Researcher: Our nanobody covers a patch of strands, helices and loops on a polymerase beta nucleotidyltransferase domain-containing protein from candidate phyla bacteria.

The target sequence is: MAKMPQRSNVRKISLFGSRLHGDFSDTSDIDLLLELAEPVGYFELVRMQDYFEESLGEKVDLVEPEALSKYFRSQVLAEAEPIYEG

The starting nanobody, numbered sequentially rather than by an antibody scheme, is: QVQLVESGGGLVQAGDSLRLSCAASGRTFGLYAYGWFRQALGKEREFVAVIRGIFGDTYYTDSVKGRFTISRDNAKNTVYLQMNSLKPEDTAVYYCARGATPLIHYYRAAEEYGYWGQGTQVTVSS

A model of the two together, with the target as the first chain:
Amino acid sequence: MAKMPQRSNVRKISLFGSRLHGDFSDTSDIDLLLELAEPVGYFELVRMQDYFEESLGEKVDLVEPEALSKYFRSQVLAEAEPIYEG
Amino acid sequence: QVQLVESGGGLVQAGDSLRLSCAASGRTFGLYAYGWFRQALGKEREFVAVIRGIFGDTYYTDSVKGRFTISRDNAKNTVYLQMNSLKPEDTAVYYCARGATPLIHYYRAAEEYGYWGQGTQVTVSS
């Protein structure tokens, strides 16, 4: 099994979006909020997303806080359910 | 609701191996922690092993390190406990448990787990 890219750089991962409020739809992506100690490039984010999709067997939407609309960012961060803390 | 069903227990000789399985329901299987606990006759339930979180980190009680391996198969929603070099003191009912929340802090504490299987007996004769 391949090691997760940038594992030591991950400070927190949280679940948000539709999966946070229920699992009644099996077609919904898993929305994961990714907080890193140091920023990474786009290709590295894609590799991380691929890792989570392979590990979970489901489609994953991997989002950094900075990519959230600043009008909704605080609410998303407050409501997200932690699944990992470094 | 989550259901957990253990299988693979039995009677074996000291030094033998067994592999326990725990089939779990649901499609968010890989987000939660899954642990194995055991309870020997006349004793309190004790932590054995956990596979935790999205990265699948593993932790073990000291008495089983190097002999037992916890793993999971996300495609089958199944957790395994490979038990090698079994000893009579490993005799117990083995329980599979899932964390009450995706992130659990005190993974050795049974109170952190919200769902439990019915258990499978493992008996190791000398």
């Amino acid at each position: 099994m391949a090691k997760m890219p940038q594992r030591s750089n991950v400070r927190k991962i949280s679940l948000f979006g539709s999966r946070l409020h229920g699992d009644f739809s099996d077609t919904s992506d898993i929305d994961l909020l990714l907080e890193l100690a140091e920023p990474v490039g786009y290709f590295e984010l894609v590799r991380m997303q691929d890792y989570f999709e392979e590990s979970l067997g489901e489609k994953v939407d991997l989002v950094e806080p900075e990519a959230l609309s600043k009008y909704f960012r605080s609410q998303v961060l407050a409501e997200a359910e932690p699944i990992y803390e470094g | 609701q989550v259901q957990l069903v253990e299988s693979g227990g039995g009677l074996v000789q000291a030094g033998d191996s067994l592999r326990l399985s725990c089939a779990a329901s649901g499609r968010t299987f890989g987000l939660y922690a899954y642990g194995w606990f055991r309870q020997a006759l006349g004793k309190e339930r004790e932590f054995v092993a956990v596979i935790r979180g999205i990265f699948g980190d593993t932790y073990y009680t000291d008495s089983v390190k190097g002999r037992f391996t916890i793993s999971r198969d996300n495609a089958k929603n199944t957790v395994y406990l490979q038990m090698n070099s079994l000893k009579p003191e490993d005799t117990a009912v083995y329980y599979c448990a899932r964390g009450a929340t995706p992130l659990i802090h005190y993974y050795r504490a049974a109170e952190e787990y919200g769902y439990w299987g019915q258990g499978t007996q493992v008996t190791v004769s000398s």

How does it sit on that surface?

Modeller: All structures and binding changes here are computational predictions, not laboratory measurements. The binder's CDR1 lies by target Leu56 and Glu58, CDR2 reaches Arg7, Tyr51 and Phe52, and CDR3 follows the strand from Glu81 to Glu85.

Researcher: What comes of changing the binder's threonine 28 to leucine and alanine 33 to serine, both in CDR1?

Modeller: This design outperforms the start in silico and becomes the incumbent, the best so far. Thr28 only grazes target Arg19 and Glu58, whereas leucine rests against Ile30. Position 33 makes no lasting contact either way. The hydrophobic pairing may help, but neither substitution is isolated.

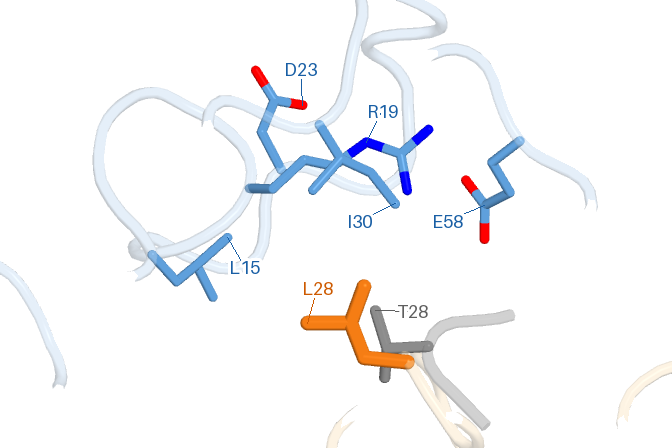
Threonine 28 to leucine near target Arg19, Ile30 and Glu58, with the old side chain gray, the new one orange and target residues blue. Each close-up shows one of several predicted models, with close polar atoms joined by dashes; the text goes by what most predictions agree on, which may be fewer bonds.

Researcher: What about leucine 31 to isoleucine with aspartate 57 to proline, in CDR2?

Modeller: The calculation disfavors the pair. Ile31 keeps target Leu56 and adds Ile83, but proline gives up Asp57's salt bridge to target Arg7. Binder Phe55 also loses Arg7 and Ile13, so the harm may lie in CDR2.

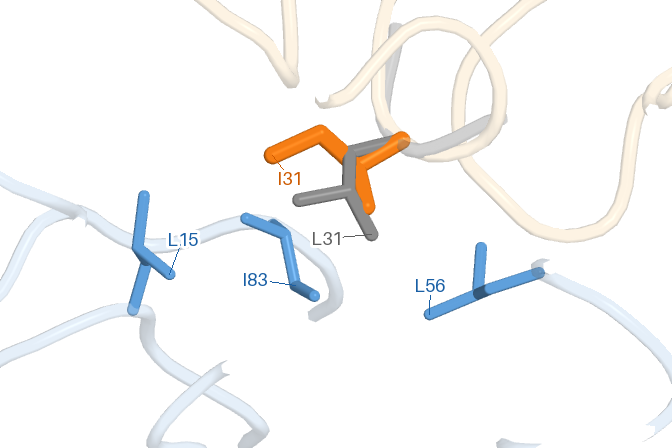
Leucine 31 to isoleucine beside target Leu15, Leu56 and Ile83.

Researcher: And glycine 30 to proline with leucine 31 to tyrosine?

Modeller: They underperform in silico. Proline leans on target Leu56, which glycine only brushes, and tyrosine extends position 31's reach from Leu56 to Leu15, Ile30 and Ile83. These added contacts don't explain the decline.

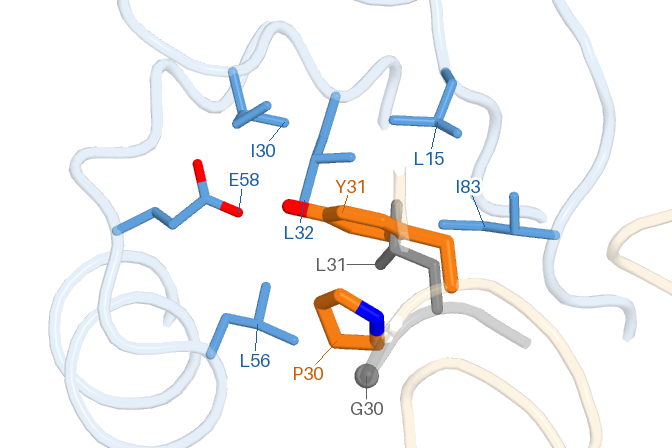
Glycine 30 to proline and leucine 31 to tyrosine among target Leu15, Ile30, Leu56 and Ile83.

Researcher: Suppose we change arginine 27 to tryptophan and phenylalanine 55 to glutamate.

Modeller: That is predicted to be very harmful, and the binder cannot be placed reliably. In the incumbent, Arg27 lies against target Phe24, close to the like-charged Arg19. Phe55 nestles among target Met4, Arg7, Ile13, Tyr51, Phe52 and Tyr84. That largely nonpolar pocket probably suits a carboxylate poorly, though tryptophan may share the blame.

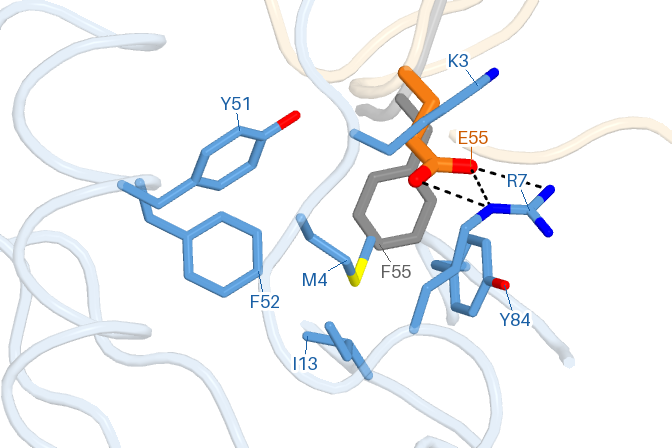
Phenylalanine 55 to glutamate among target Met4, Arg7, Ile13, Tyr51, Phe52 and Tyr84.

Researcher: In CDR3, how does leucine 103 to isoleucine fare?

Modeller: It is expected to reduce affinity. Both isomers touch target Pro82, Ile83, Tyr84 and Glu85, so the contacts offer no explanation. Branching nearer the backbone may fit less well.

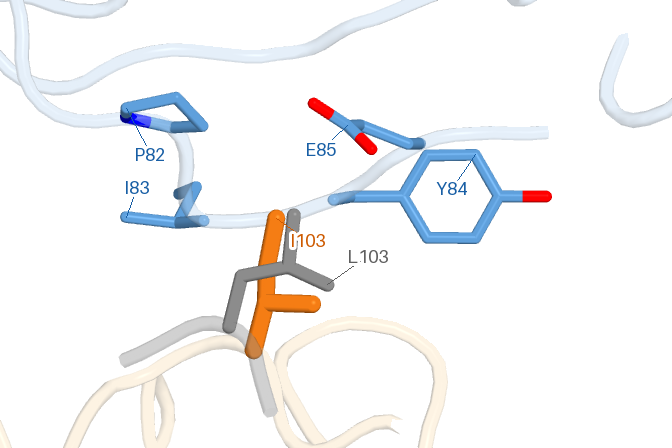
Leucine 103 to isoleucine along target Pro82 to Glu85.

Researcher: What does phenylalanine 55 to aspartate do?

Modeller: The design underperforms the incumbent in silico. Of the target pocket, aspartate retains only Tyr84. Binder Ile54 gains a backbone hydrogen bond to target Tyr51 and contact with Tyr84, apparently too little to replace the ring.

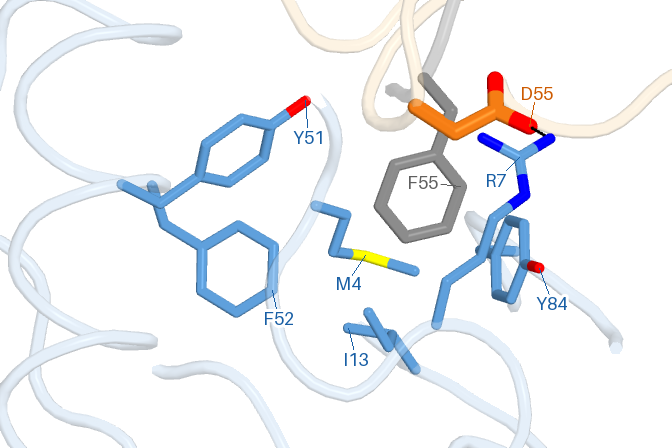
Phenylalanine 55 to aspartate near target Tyr51, Phe52 and Tyr84.

Researcher: And glycine 30 to leucine?

Modeller: The calculation strongly disfavors it and finds no dependable binding position. Glycine just skims target Leu56. The loop may need its backbone freedom or small size, which would also fit the earlier proline design.

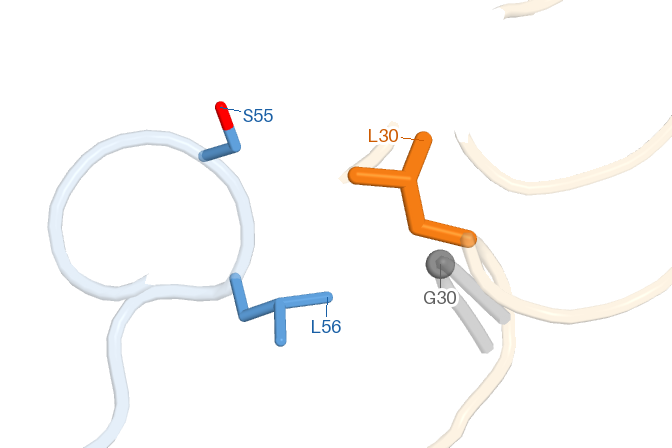
Glycine 30 to leucine beside target Ser55 and Leu56.

Researcher: How about leucine 103 to phenylalanine?

Modeller: This is predicted to be harmful. The ring keeps target Ile83, Tyr84 and Glu85 but loses Pro82, while binder His105 gains a hydrogen bond to Glu85. Leucine's shape seems to suit this strand better.

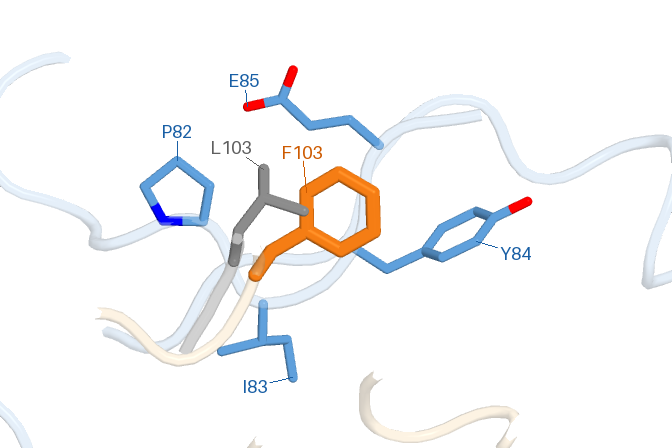
Leucine 103 to phenylalanine along target Pro82 to Glu85.

Researcher: What of aspartate 57 to asparagine with leucine 103 to aspartate?

Modeller: Affinity is expected to fall sharply, and the complex is too uncertain to describe. Asparagine lacks the charge that pairs with target Arg7, and Asp103 would replace hydrophobic contact with a negative charge near target Glu85. Either could be responsible.

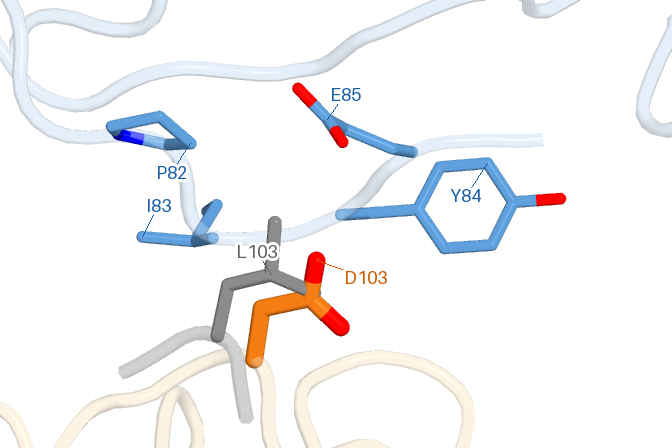
Leucine 103 to aspartate near target Pro82, Ile83 and Glu85.

Researcher: And leucine 103 to tyrosine?

Modeller: It is disfavored by the calculation. Tyrosine hydrogen-bonds to the backbone of target Glu85, and binder His105 also bonds to that residue. As with phenylalanine, however, target Pro82 is lost. Fit appears to outweigh extra hydrogen bonds here.

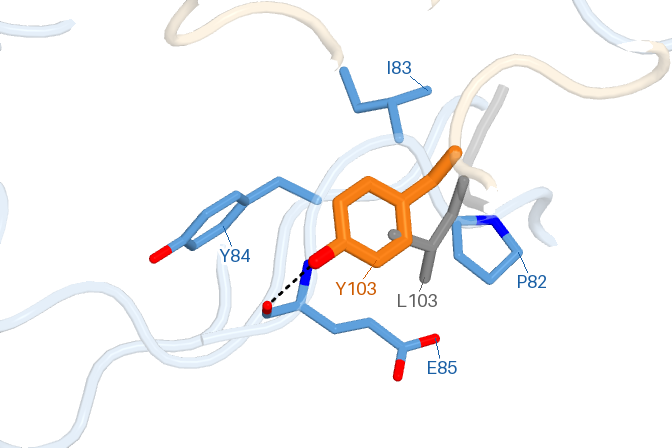
Leucine 103 to tyrosine along target Pro82 to Glu85.

Researcher: What happens with proline 102 to methionine?

Modeller: It is expected to enhance affinity, and joins Leu28 and Ser33 in a new incumbent. Methionine keeps proline's contacts with target Glu81 and Ile83 and also reaches Leu15, so a longer, flexible nonpolar chain plausibly fills available space. Elsewhere, binder Arg27 gains a hydrogen bond to target Arg19's backbone, and binder Ile54 meets Ile83.

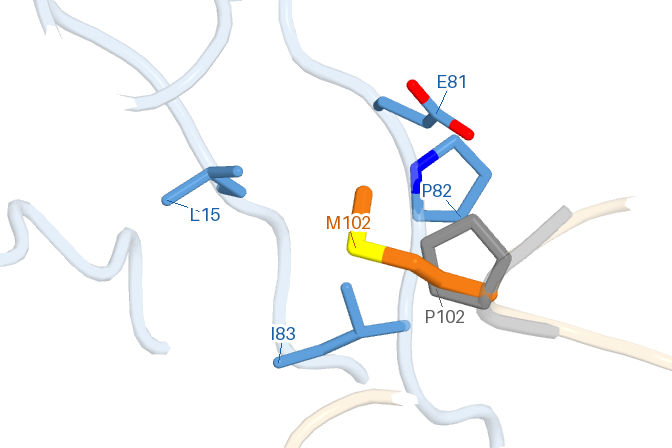
Proline 102 to methionine beside target Leu15, Glu81 and Ile83.

Researcher: How about leucine 31 to isoleucine with tyrosine 106 to aspartate, in CDR3?

Modeller: The pair is predicted to be helpful, and both substitutions enter the incumbent. Position 31 trades target Leu15 and Leu56 for Ile83, while position 106 has no persistent contact before or after. The contacts don't account for the gain, and Ile31 also appears in an underperforming design, so neither substitution can take the credit.

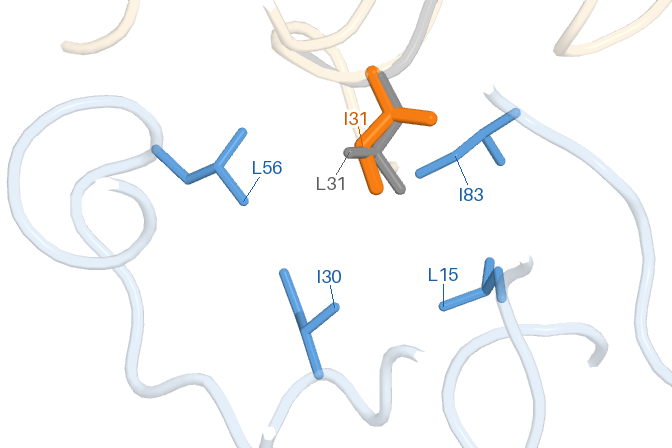
Leucine 31 to isoleucine among target Leu15, Leu56 and Ile83.

Researcher: And isoleucine 54 to histidine with aspartate 57 to tyrosine?

Modeller: They underperform badly in silico, with no trustworthy arrangement of the two proteins. Ile54 sits against target Phe52, Leu56 and Ile83, an oily surface that may suit polar histidine poorly. Tyrosine also cannot form the salt bridge to target Arg7.

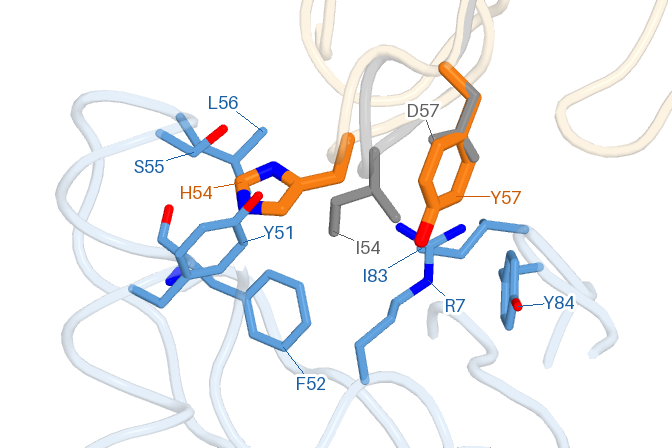
Isoleucine 54 to histidine and aspartate 57 to tyrosine, laid onto the earlier design's pose near target Arg7, Phe52, Leu56 and Ile83.

Researcher: What about leucine 28 to isoleucine with phenylalanine 55 to leucine?

Modeller: A large loss of affinity is predicted. Leu28 by now only grazes target Leu15, Arg19 and Ile30, and isoleucine settles against Arg19. Leu55 keeps target Met4, Arg7 and Tyr84 but loses Ile13, Tyr51 and Phe52, and binder Arg27 leaves target Gly22. The underfilled pocket is a plausible cause, though not an isolated one.

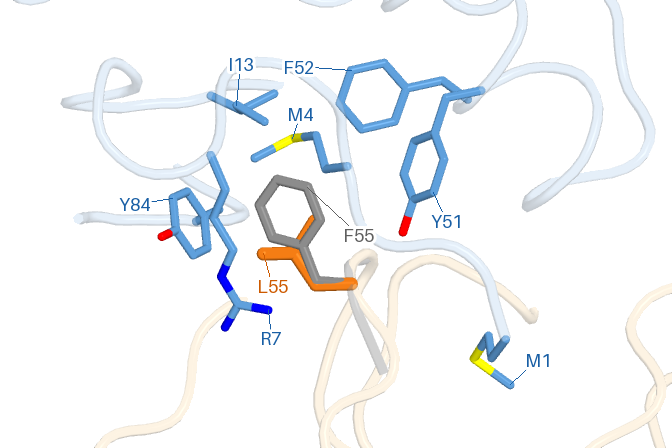
Phenylalanine 55 to leucine among target Met4, Arg7, Ile13, Tyr51, Phe52 and Tyr84.

Researcher: Take isoleucine 54 to tyrosine with threonine 101 to aspartate, in CDR3.

Modeller: The calculation weighs heavily against this design and cannot position it with confidence. Tyrosine may crowd target Phe52, Leu56 and Ile83, where isoleucine fits. Thr101 lightly touches target Glu81, which could repel an aspartate.

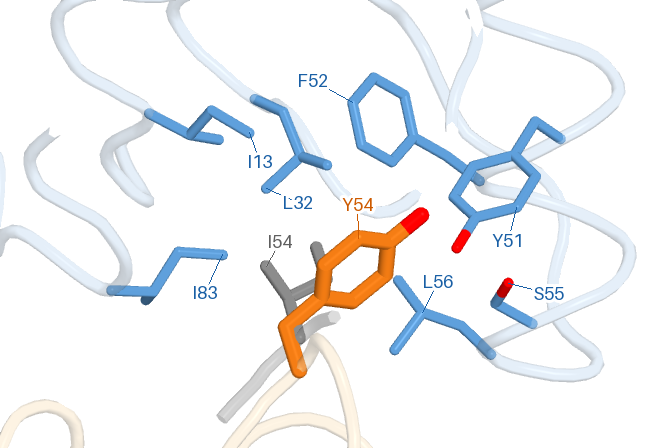
Isoleucine 54 to tyrosine near target Phe52, Leu56 and Ile83.

Researcher: And phenylalanine 55 to tyrosine with threonine 101 to serine?

Modeller: Together they are predicted to be very harmful. Tyrosine keeps the pocket contacts except target Tyr51, serine brushes Glu81 as threonine does, and binder Arg27 loses target Gly22. The added hydroxyl may be poorly accommodated, but such modest contact changes hardly explain so large a drop.

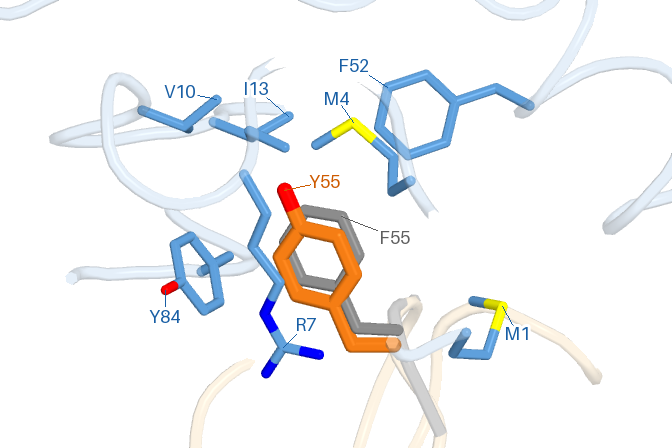
Phenylalanine 55 to tyrosine among target Met4, Arg7, Ile13, Phe52 and Tyr84.

Researcher: What follows from leucine 28 to glycine with methionine 102 to proline?

Modeller: The design falls far below the incumbent in silico. Gly28 swaps light contacts with target Leu15, Arg19 and Ile30 for one with Phe24. Proline loses target Leu15, consistent with methionine's earlier advantage. Binder Arg27 also loses contact with target Gly22 and hydrogen bonds to the Arg19 and Leu20 backbone, suggesting that CDR1 shifts.

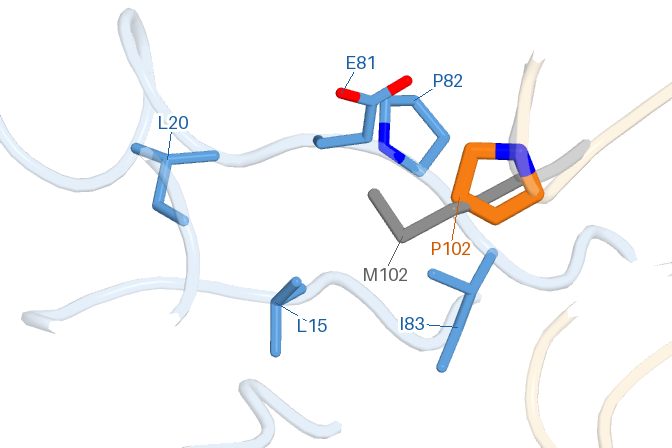
Methionine 102 to proline beside target Leu15, Glu81 and Ile83.

Researcher: And phenylalanine 55 to isoleucine?

Modeller: It is expected to reduce affinity greatly. Isoleucine keeps only target Met4 and Tyr84 as packing partners and forms a backbone hydrogen bond to Tyr51. Binder Arg72 and Asn74 gain contacts with target Ser55 and Leu56, respectively, but binder Arg52 approaches the like-charged target Arg7. Being hydrophobic seems insufficient without phenylalanine's shape.

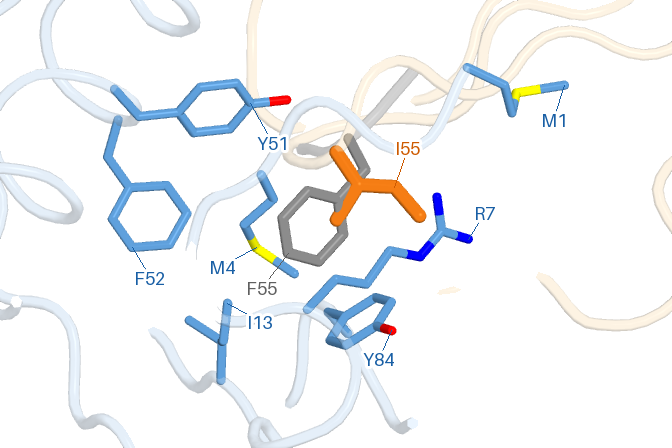
Phenylalanine 55 to isoleucine near target Met4, Tyr51 and Tyr84.

Researcher: Which design comes out best overall?

Modeller: The incumbent carrying Leu28, Ile31, Ser33, Met102 and Asp106. It far outperforms the start in silico, although its predicted interface is only moderately confident.

Its sequence is: QVQLVESGGGLVQAGDSLRLSCAASGRLFGIYSYGWFRQALGKEREFVAVIRGIFGDTYYTDSVKGRFTISRDNAKNTVYLQMNSLKPEDTAVYYCARGATMLIHDYRAAEEYGYWGQGTQVTVSS

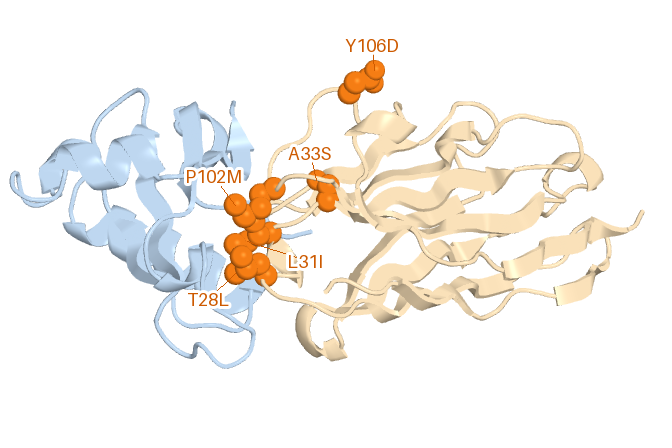
The final complex, with the target pale blue, the binder pale orange and side chains that differ from the start as orange spheres.

Researcher: So what does this target want from a binder?

Modeller: The predictions favor closely fitting nonpolar side chains: phenylalanine at binder position 55 in the pocket lined by target Tyr51, Phe52 and Tyr84, methionine at 102 reaching target Leu15, and leucine at 103 along target Pro82 to Glu85. Single substitutions support all three.

With less direct support, they favor binder Ile54 against target Phe52, Leu56 and Ile83, Asp57 paired with target Arg7, and Arg27 bonding to the backbone of target Arg19, Leu20 and Gly22. Binder Ile31 on target Ile83 and framework Asn74, bonded to target Ser55's backbone, complete the interface.

The predictions disfavor replacing binder Gly30 with leucine, putting charged or aliphatic residues at 55, and using rings or isoleucine at 103. Extra contacts or hydrogen bonds alone do not guarantee better predicted binding.